Interviewer: A leucine on one of the target's strands lies against the nanobody's CDR3, offering both a greasy side chain and a backbone hydrogen bond. The target is a DUF3757 domain-containing protein from Stenotrophomonas, possibly just one domain of it: MKYVHGLLLLCLSTGVAGTAAAQEEHCPSPGSIRALPHGLYLVDDPGSPRWLGIAQGGVGGAVTGFASGIVRPHADDETIGFLHGCSYHLQRGEILLKHEDGNDLVALKNLPAWERKKGLFGIVYHECTGPAQVCRFSR

The starting nanobody is: EVQLVESGGGLVQAGGSLRLFCAASGFSIANYAVAWLRQAPGKRREWVALISTSGSGKYADSVKDRFTISRDNAKNTVSLQMNSLKPEDTAIYFCARVRHFDYDLWGQGTQVTVSS

Folding the sequences together gives this model.
């Protein structure tokens, strides 16, 4: 858990302390991504979910920078959505990294960093163009 | 610089066939879904076909069973085989790269004209 946004609520009754800390994450920094053989890209930080991506059709080369974080909003509350992934520029092309667990339902954090967009077939999504550390969300 | 260039358009008689090509440069087409769209005179641009990164094709109902989309990643191209052409297929045909949920790169288009 890289970021803990715990707010210890001062309880109205004395002597009770407890926090349910939301785990706040951000898109992995470009420097944390390992480029492996056969177009595989991996982030494997201890205590965190893995991030994985595969560049089909051959070698994409080194990661050259962060491109964007992508979240698809869930229904009525557009700040809650499915984490599509975080994308990065390669020497040749782009790679989308996803959590190993799949498309997590997340809450957007650092809302000013996220821009609402409308894509194909009217699909609404939120995009954060970085830096990676400001593209934040929690499970 | 990245670009898509369409080719293979022209004049053809109804019932005939054409094959369109979409050539990518400056990037590997293997990592993107690619769509064909068309725009007839006085009409909005409409989706025709899409091919996924894995090679699965999807088609608009109006062209299903007549058109086939395919990709050749080694040549960095996507193609659209158009059979049993009708005058209603007359349009400028565009290929477009799909990035996430949007078309982020377009070709300039190639004219297809189907005469009766």
């Amino acid at each position: 858990m890289k970021y803990v946004h715990g707010l210890l609520l001062l309880c109205l009754s004395t002597g009770v302390a407890g926090t349910a800390a939301a785990q706040e994450e951000h898109c992995p920094s470009p420097g944390s991504i390992r480029a492996l053989p056969h177009g595989l890209y991996l982030v494997d930080d201890p205590g965190s979910p893995r991030w994985l991506g595969i560049a089909q059709g051959g070698v994409g080369g080194a990661v050259t920078g962060f491109a964007s974080g992508i979240v698809r909003p869930h229904a009525d509350d557009e700040t809650i959505g499915f984490l599509h992934g975080c994308s990065y520029h390669l020497q040749r092309g782009e790679i989308l990294l996803k959590h190993e667990d799949g498309n997590d339902l997340v809450a957007l954090k650092n809302l000013p960093a996220w821009e609402r967009k409308k894509g194909l077939f009217g699909i609404v999504y939120h995009e954060c163009t970085g830096p990676a550390q400001v593209c934040r969300f929690s499970r | 610089e990245v670009q898509l260039v369409e080719s293979g358009g022209g004049l053809v008689q109804a019932g005939g066939s054409l094959r369109l090509f979409c050539a990518a440069s400056g990037f590997s087409i293997a990592n993107y879904a690619v769509a064909w769209l068309r725009q007839a005179p006085g009409k909005r641009r409409e989706w025709v076909a899409l091919i996924s990164t894995s090679g699965s094709g999807k088609y608009a109902d109006s062209v299903k069973d007549r058109f086939t989309i395919s990709r050749d990643n080694a040549k960095n191209t996507v193609s659209l085989q158009m059979n049993s052409l009708k005058p209603e297929d007359t349009a400028i045909y565009f290929c477009a790269r799909v990035r996430h949920f949007d078309y982020d790169l377009w070709g300039q288009g190639t004219q297809v004209t189907v005469s009766s």

How do they meet?

Designer: All structures and outcomes here are computed, not measured, and may be mistaken. Numbering is sequential along each chain, without an antibody scheme. In CDR3, binder F101 nestles among target I70, R72, H84, I123 and Y125, and makes that backbone bond with the leucine, L120. Binder V98 and Y103 also touch target L120, binder H100 meets target I70, and binder R99 forms salt bridges with target E94 and E127. In CDR1, N31 touches target A55 and hydrogen-bonds to the backbone of target Q56.

Interviewer: What does the substitution Y103R do in the first trial?

Designer: It ranks lower than the start. The tyrosine rests on target L120, whereas the arginine variant cannot be placed reliably. A charged group probably suits that leucine less well.

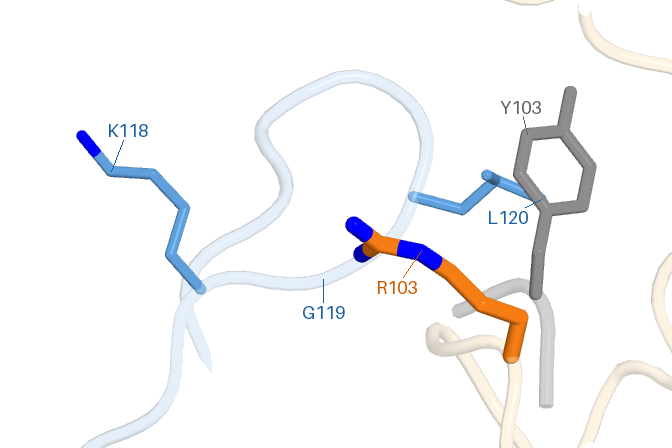
Y103R near target K118, G119 and L120, with the old side chain gray, the new one orange and target residues blue. Only one of the repeated predictions is pictured each time, with dashes for its possible hydrogen bonds; only those that persist from model to model count as bonds in the text.

Interviewer: And R99E with F101R?

Designer: The pair makes a poorer predicted binder, with no dependable pose. Glutamate could repel target E94 and E127, while arginine would replace a well-packed ring beside the target's positive R72. Either could be responsible.

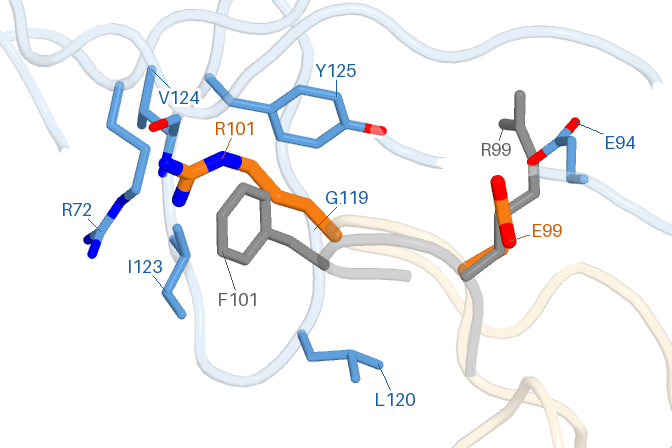
R99E and F101R laid onto the earlier pose, with target R72, E94 and Y125.

Interviewer: What about Y32D, in CDR1?

Designer: It is predicted to destabilize the complex. The tyrosine only grazes target G93 and E94, and the variant's placement is uncertain. An acid near that glutamate may be unwelcome.

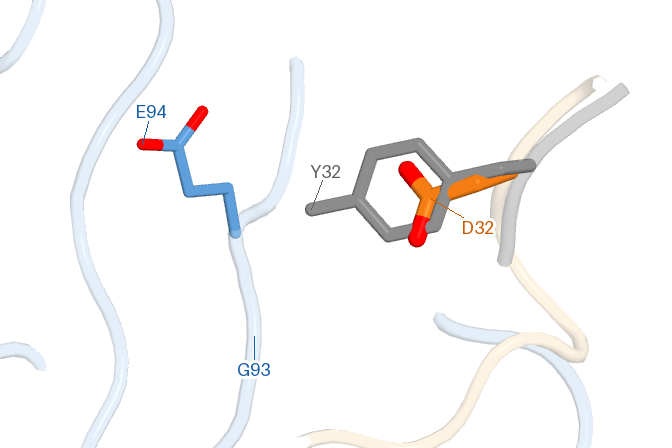
Y32D beside target G93 and E94.

Interviewer: How do F101T and Y103W fare?

Designer: They rank lower, without a settled pose. Threonine is probably too small to span target I70, I123 and Y125 as phenylalanine does, though a bulkier ring at target L120 may also cost something.

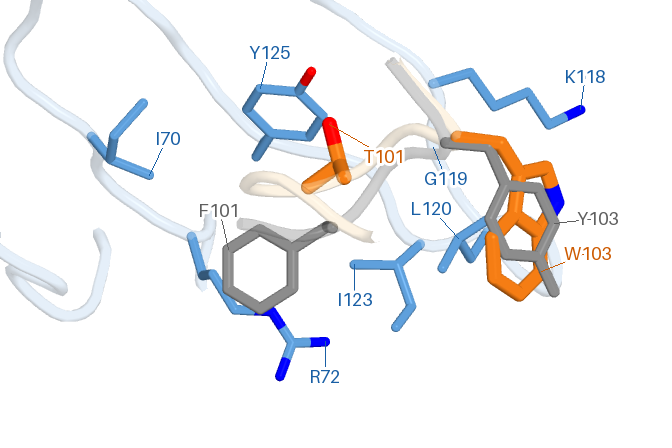
F101T and Y103W laid onto the earlier pose, with target I70, L120, I123 and Y125.

Interviewer: R99K with D102N?

Designer: The ranking is essentially unchanged, so the start remains the working design. Lysine keeps the salt bridge to target E94 but loses the one to E127, which suggests the latter is dispensable. Asparagine, like aspartate, merely brushes target K118 through L120 and Y125.

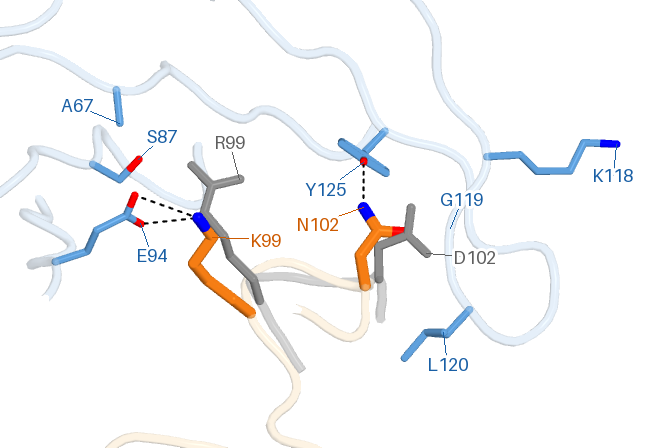
R99K and D102N with target E94, K118, L120 and Y125.

Interviewer: What comes of F101Q and Y103N?

Designer: A poorer predicted binder, whose position is unresolved. Both rings give way to polar amides, which presumably cover the target's nonpolar L120 and I123 less well.

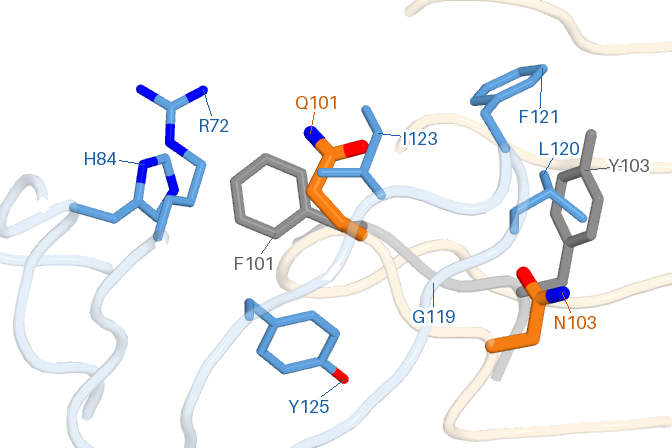
F101Q and Y103N among target R72, L120, I123 and Y125.

Interviewer: And V98F alone?

Designer: That ranks lower. Valine sits against target L120, and no trustworthy arrangement emerges with phenylalanine. The ring may be too large for the space.

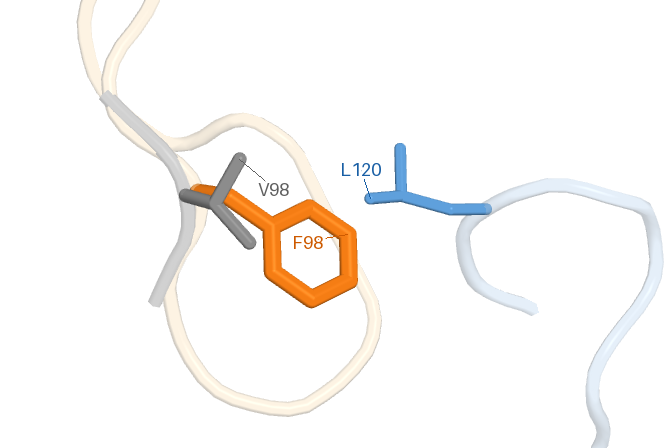
V98F laid onto the earlier pose, beside target L120.

Interviewer: The next trial combines N31H, D102L and Y103F.

Designer: Together they are predicted to destabilize the complex. They alter the residues meeting target Q56 and L120, but without a reliable pose the contacts cannot single out a cause.

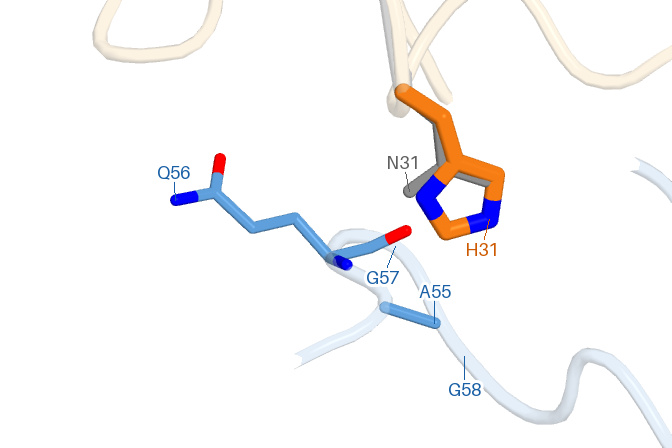
N31H laid onto the earlier pose, near target A55, Q56 and G57.

Interviewer: What about V98T, R99M and D102N?

Designer: This variant ranks lower, and its docking is uncertain. Threonine brings polarity toward target L120, and methionine cannot form arginine's salt bridges. D102N appears in the earlier neutral pair, so the other two are likelier causes.

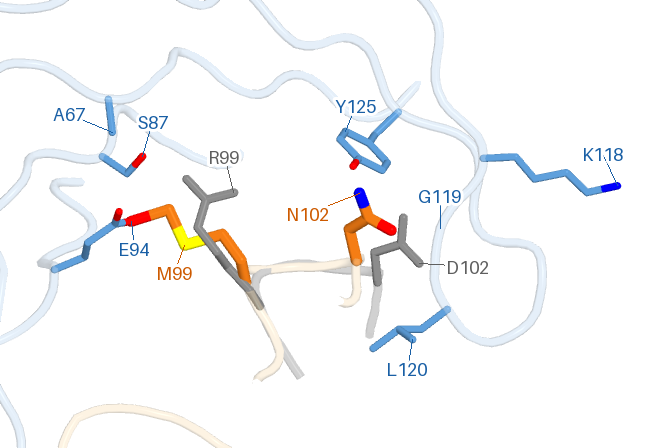
R99M and D102N with target S87, E94, L120 and Y125.

Interviewer: And R99F with D102M?

Designer: This is a far better predicted binder and becomes the working design. F99 trades the salt bridges for packing along the target strand at E94, I95 and L96. M102 reaches target I70 and Y125, where aspartate made little contact. Covering these largely nonpolar surfaces plausibly explains the gain, though neither substitution can take sole credit.

The pose also shifts. Binder R97 now pairs with target E94, perhaps taking over from R99. Binder L50 replaces V98 against target L120, binder H100 moves from target I70 to L96, and binder N31 loses its hydrogen bond to target Q56.

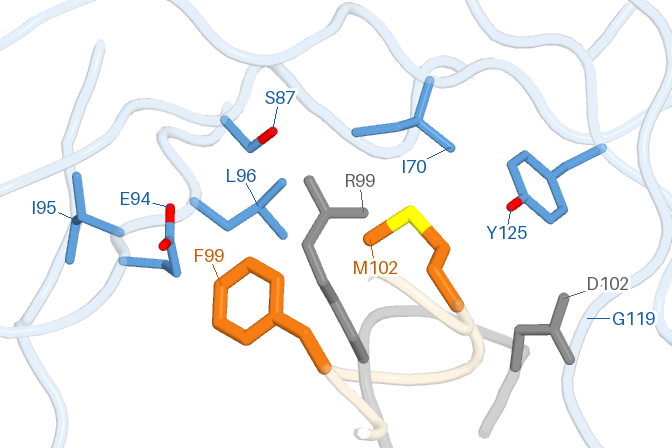
R99F and D102M with target I70, E94, I95, L96 and Y125.

Interviewer: From there, what does Y103F do?

Designer: It ranks far lower. The tyrosine lies over target G119 and L120, and removing just its hydroxyl leaves no dependable pose. The hydroxyl seems to matter, though the contacts don't show why.

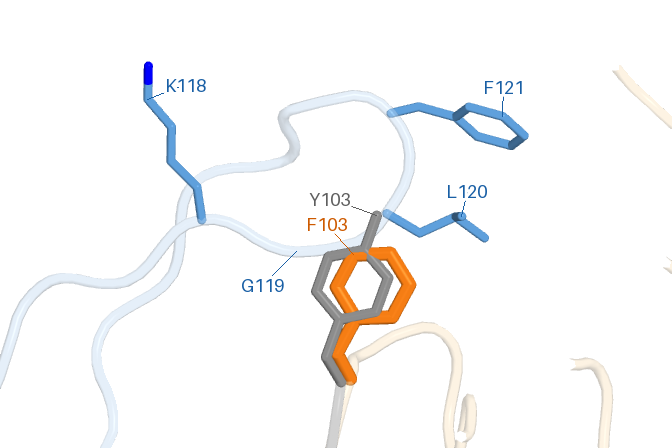
Y103F laid onto the earlier pose, with target G119, L120 and F121.

Interviewer: And Y32W?

Designer: It is predicted to stabilize the complex greatly, and it joins the working design. Where tyrosine skims target G93 and E94, tryptophan presses against target Q56, G57 and E94. The larger ring appears to bridge loop and strand, and as the only substitution it earns the credit.

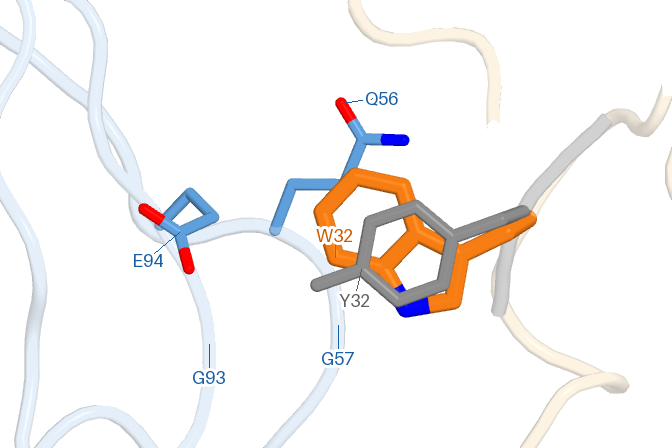
Y32W with target Q56, G57, G93 and E94.

Interviewer: How about R97L, V98L and F99K?

Designer: They give a far poorer predicted binder, with no clear placement. L97 cannot keep the salt bridge to target E94, and K99 removes the ring lying on target Q56, E94, I95 and L96. Both are plausible costs. Binder V98 by now hardly meets target L120, so its share is unclear.

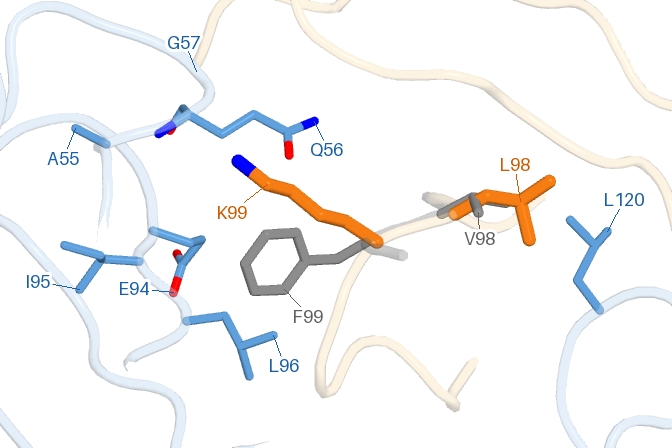
F99K and V98L laid onto the earlier pose, with target Q56, E94, L96 and L120.

Interviewer: What happens with A30L, N31T and H100S?

Designer: The design ranks higher, and all three carry forward. N31 leans on target G57, whereas T31 makes a backbone hydrogen bond to target Q56. S100 exchanges histidine's packing on target L96 for a hydrogen bond to target H84. These bonds may explain the gain, since position 30 has no consistent target contact either way, but the effects aren't separated.

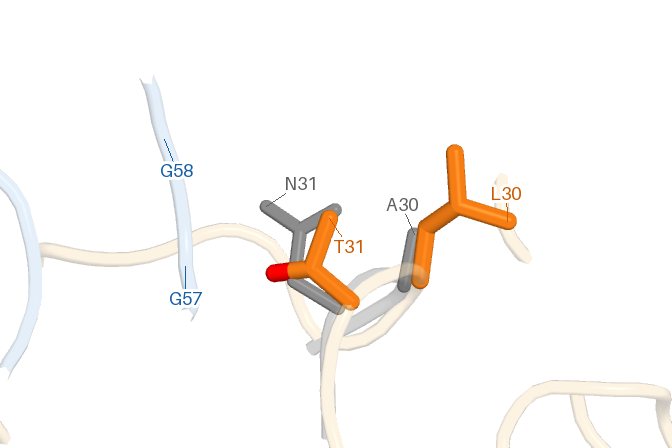
N31T and A30L with target G57 and G58.

Interviewer: And Y103E?

Designer: It is predicted to destabilize the complex severely. The ring covering target G119 and L120 is gone, and the pose becomes uncertain. Glutamate presumably matches that nonpolar patch badly, despite target K118 nearby.

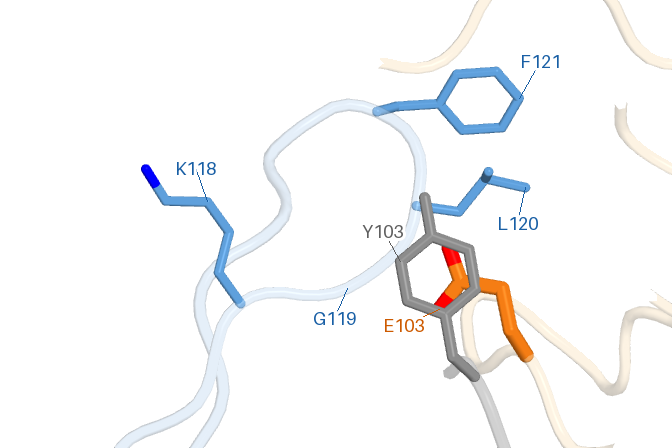
Y103E near target K118, G119, L120 and F121.

Interviewer: What do T31H and W32L do?

Designer: They rank far lower. H31 loses the bond to target Q56 and only grazes target G57 and G58, while L32 keeps none of tryptophan's steady contacts. Binder F99 also loses its packing on target Q56 and E94, suggesting that CDR1 helps seat CDR3.

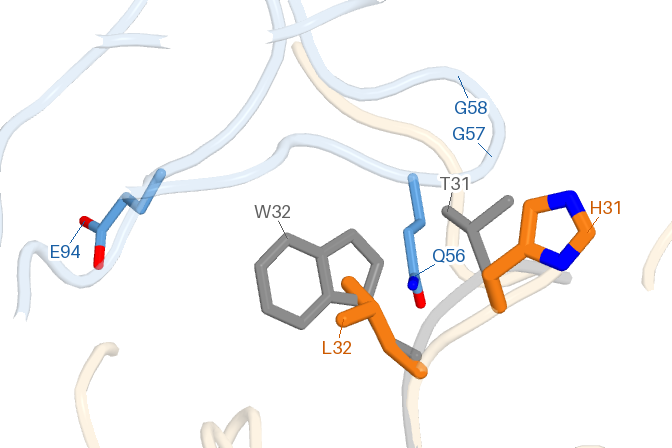
T31H and W32L with target Q56, G57, G58 and E94.

Interviewer: And L50V, Y103N and D104K?

Designer: The result is a far poorer predicted binder. N103 scarcely reaches target L120, which tyrosine covers. Other changes look harmless or helpful: K104 removes an acid near target E94 without making steady contact, V50 keeps target L120 and adds F121, and binder A35, W47 and V98 gain contact with target L120. Losing the tyrosine is the likeliest cause, given the single substitutions there.

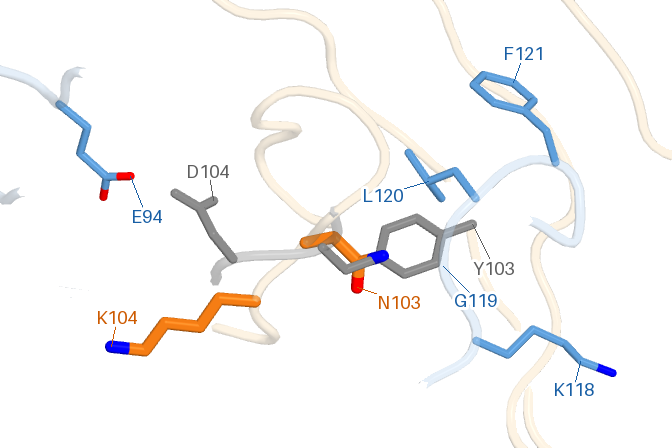
Y103N and D104K with target E94, K118, L120 and F121.

Interviewer: Which design comes out best overall?

Designer: The one carrying A30L, N31T, Y32W, R99F, H100S and D102M. It ranks far higher than the start, with a confidently predicted interface: EVQLVESGGGLVQAGGSLRLFCAASGFSILTWAVAWLRQAPGKRREWVALISTSGSGKYADSVKDRFTISRDNAKNTVSLQMNSLKPEDTAIYFCARVFSFMYDLWGQGTQVTVSS

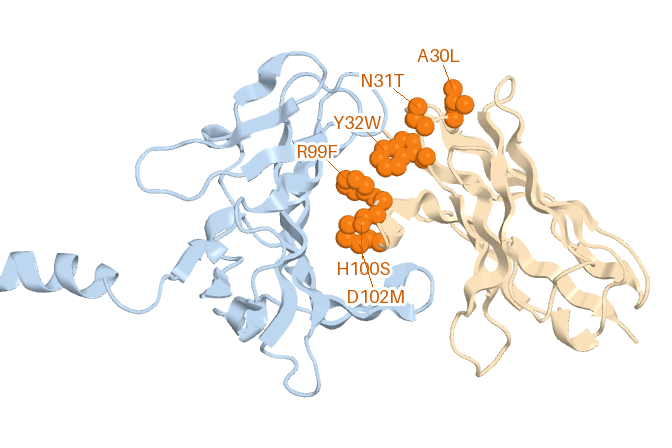
The whole final complex, target pale blue and binder pale orange, with side chains that differ from the start as orange spheres.

Interviewer: What does this target want from a binder?

Designer: The predictions favor aromatic and nonpolar side chains across its strands and the adjoining loop. The clearest cases are tryptophan at binder 32, against target Q56, G57 and E94, and tyrosine at binder 103, over target G119 and L120. Combined substitutions support phenylalanine at 101 among target I70, I123 and Y125, phenylalanine at 99 along target E94 to L96, and methionine at 102 on target I70 and Y125. Binder L50 and framework W47 add packing on target L120 and F121, respectively.

Polar partners complete the modelled interface: binder R97 for target E94, binder T31 for target Q56, and binder S100 for target H84. Like charges remain between binder D104 and target E94, and between binder R44 and target K118, with no evidence that removing them helps.

The predictions disfavor replacing binder Y103, even with phenylalanine, and, in the starting pose, an acid at 32 or a bulky ring at 98. They also disfavor combinations that trade the rings at 32, 99 or 101 for smaller or charged side chains.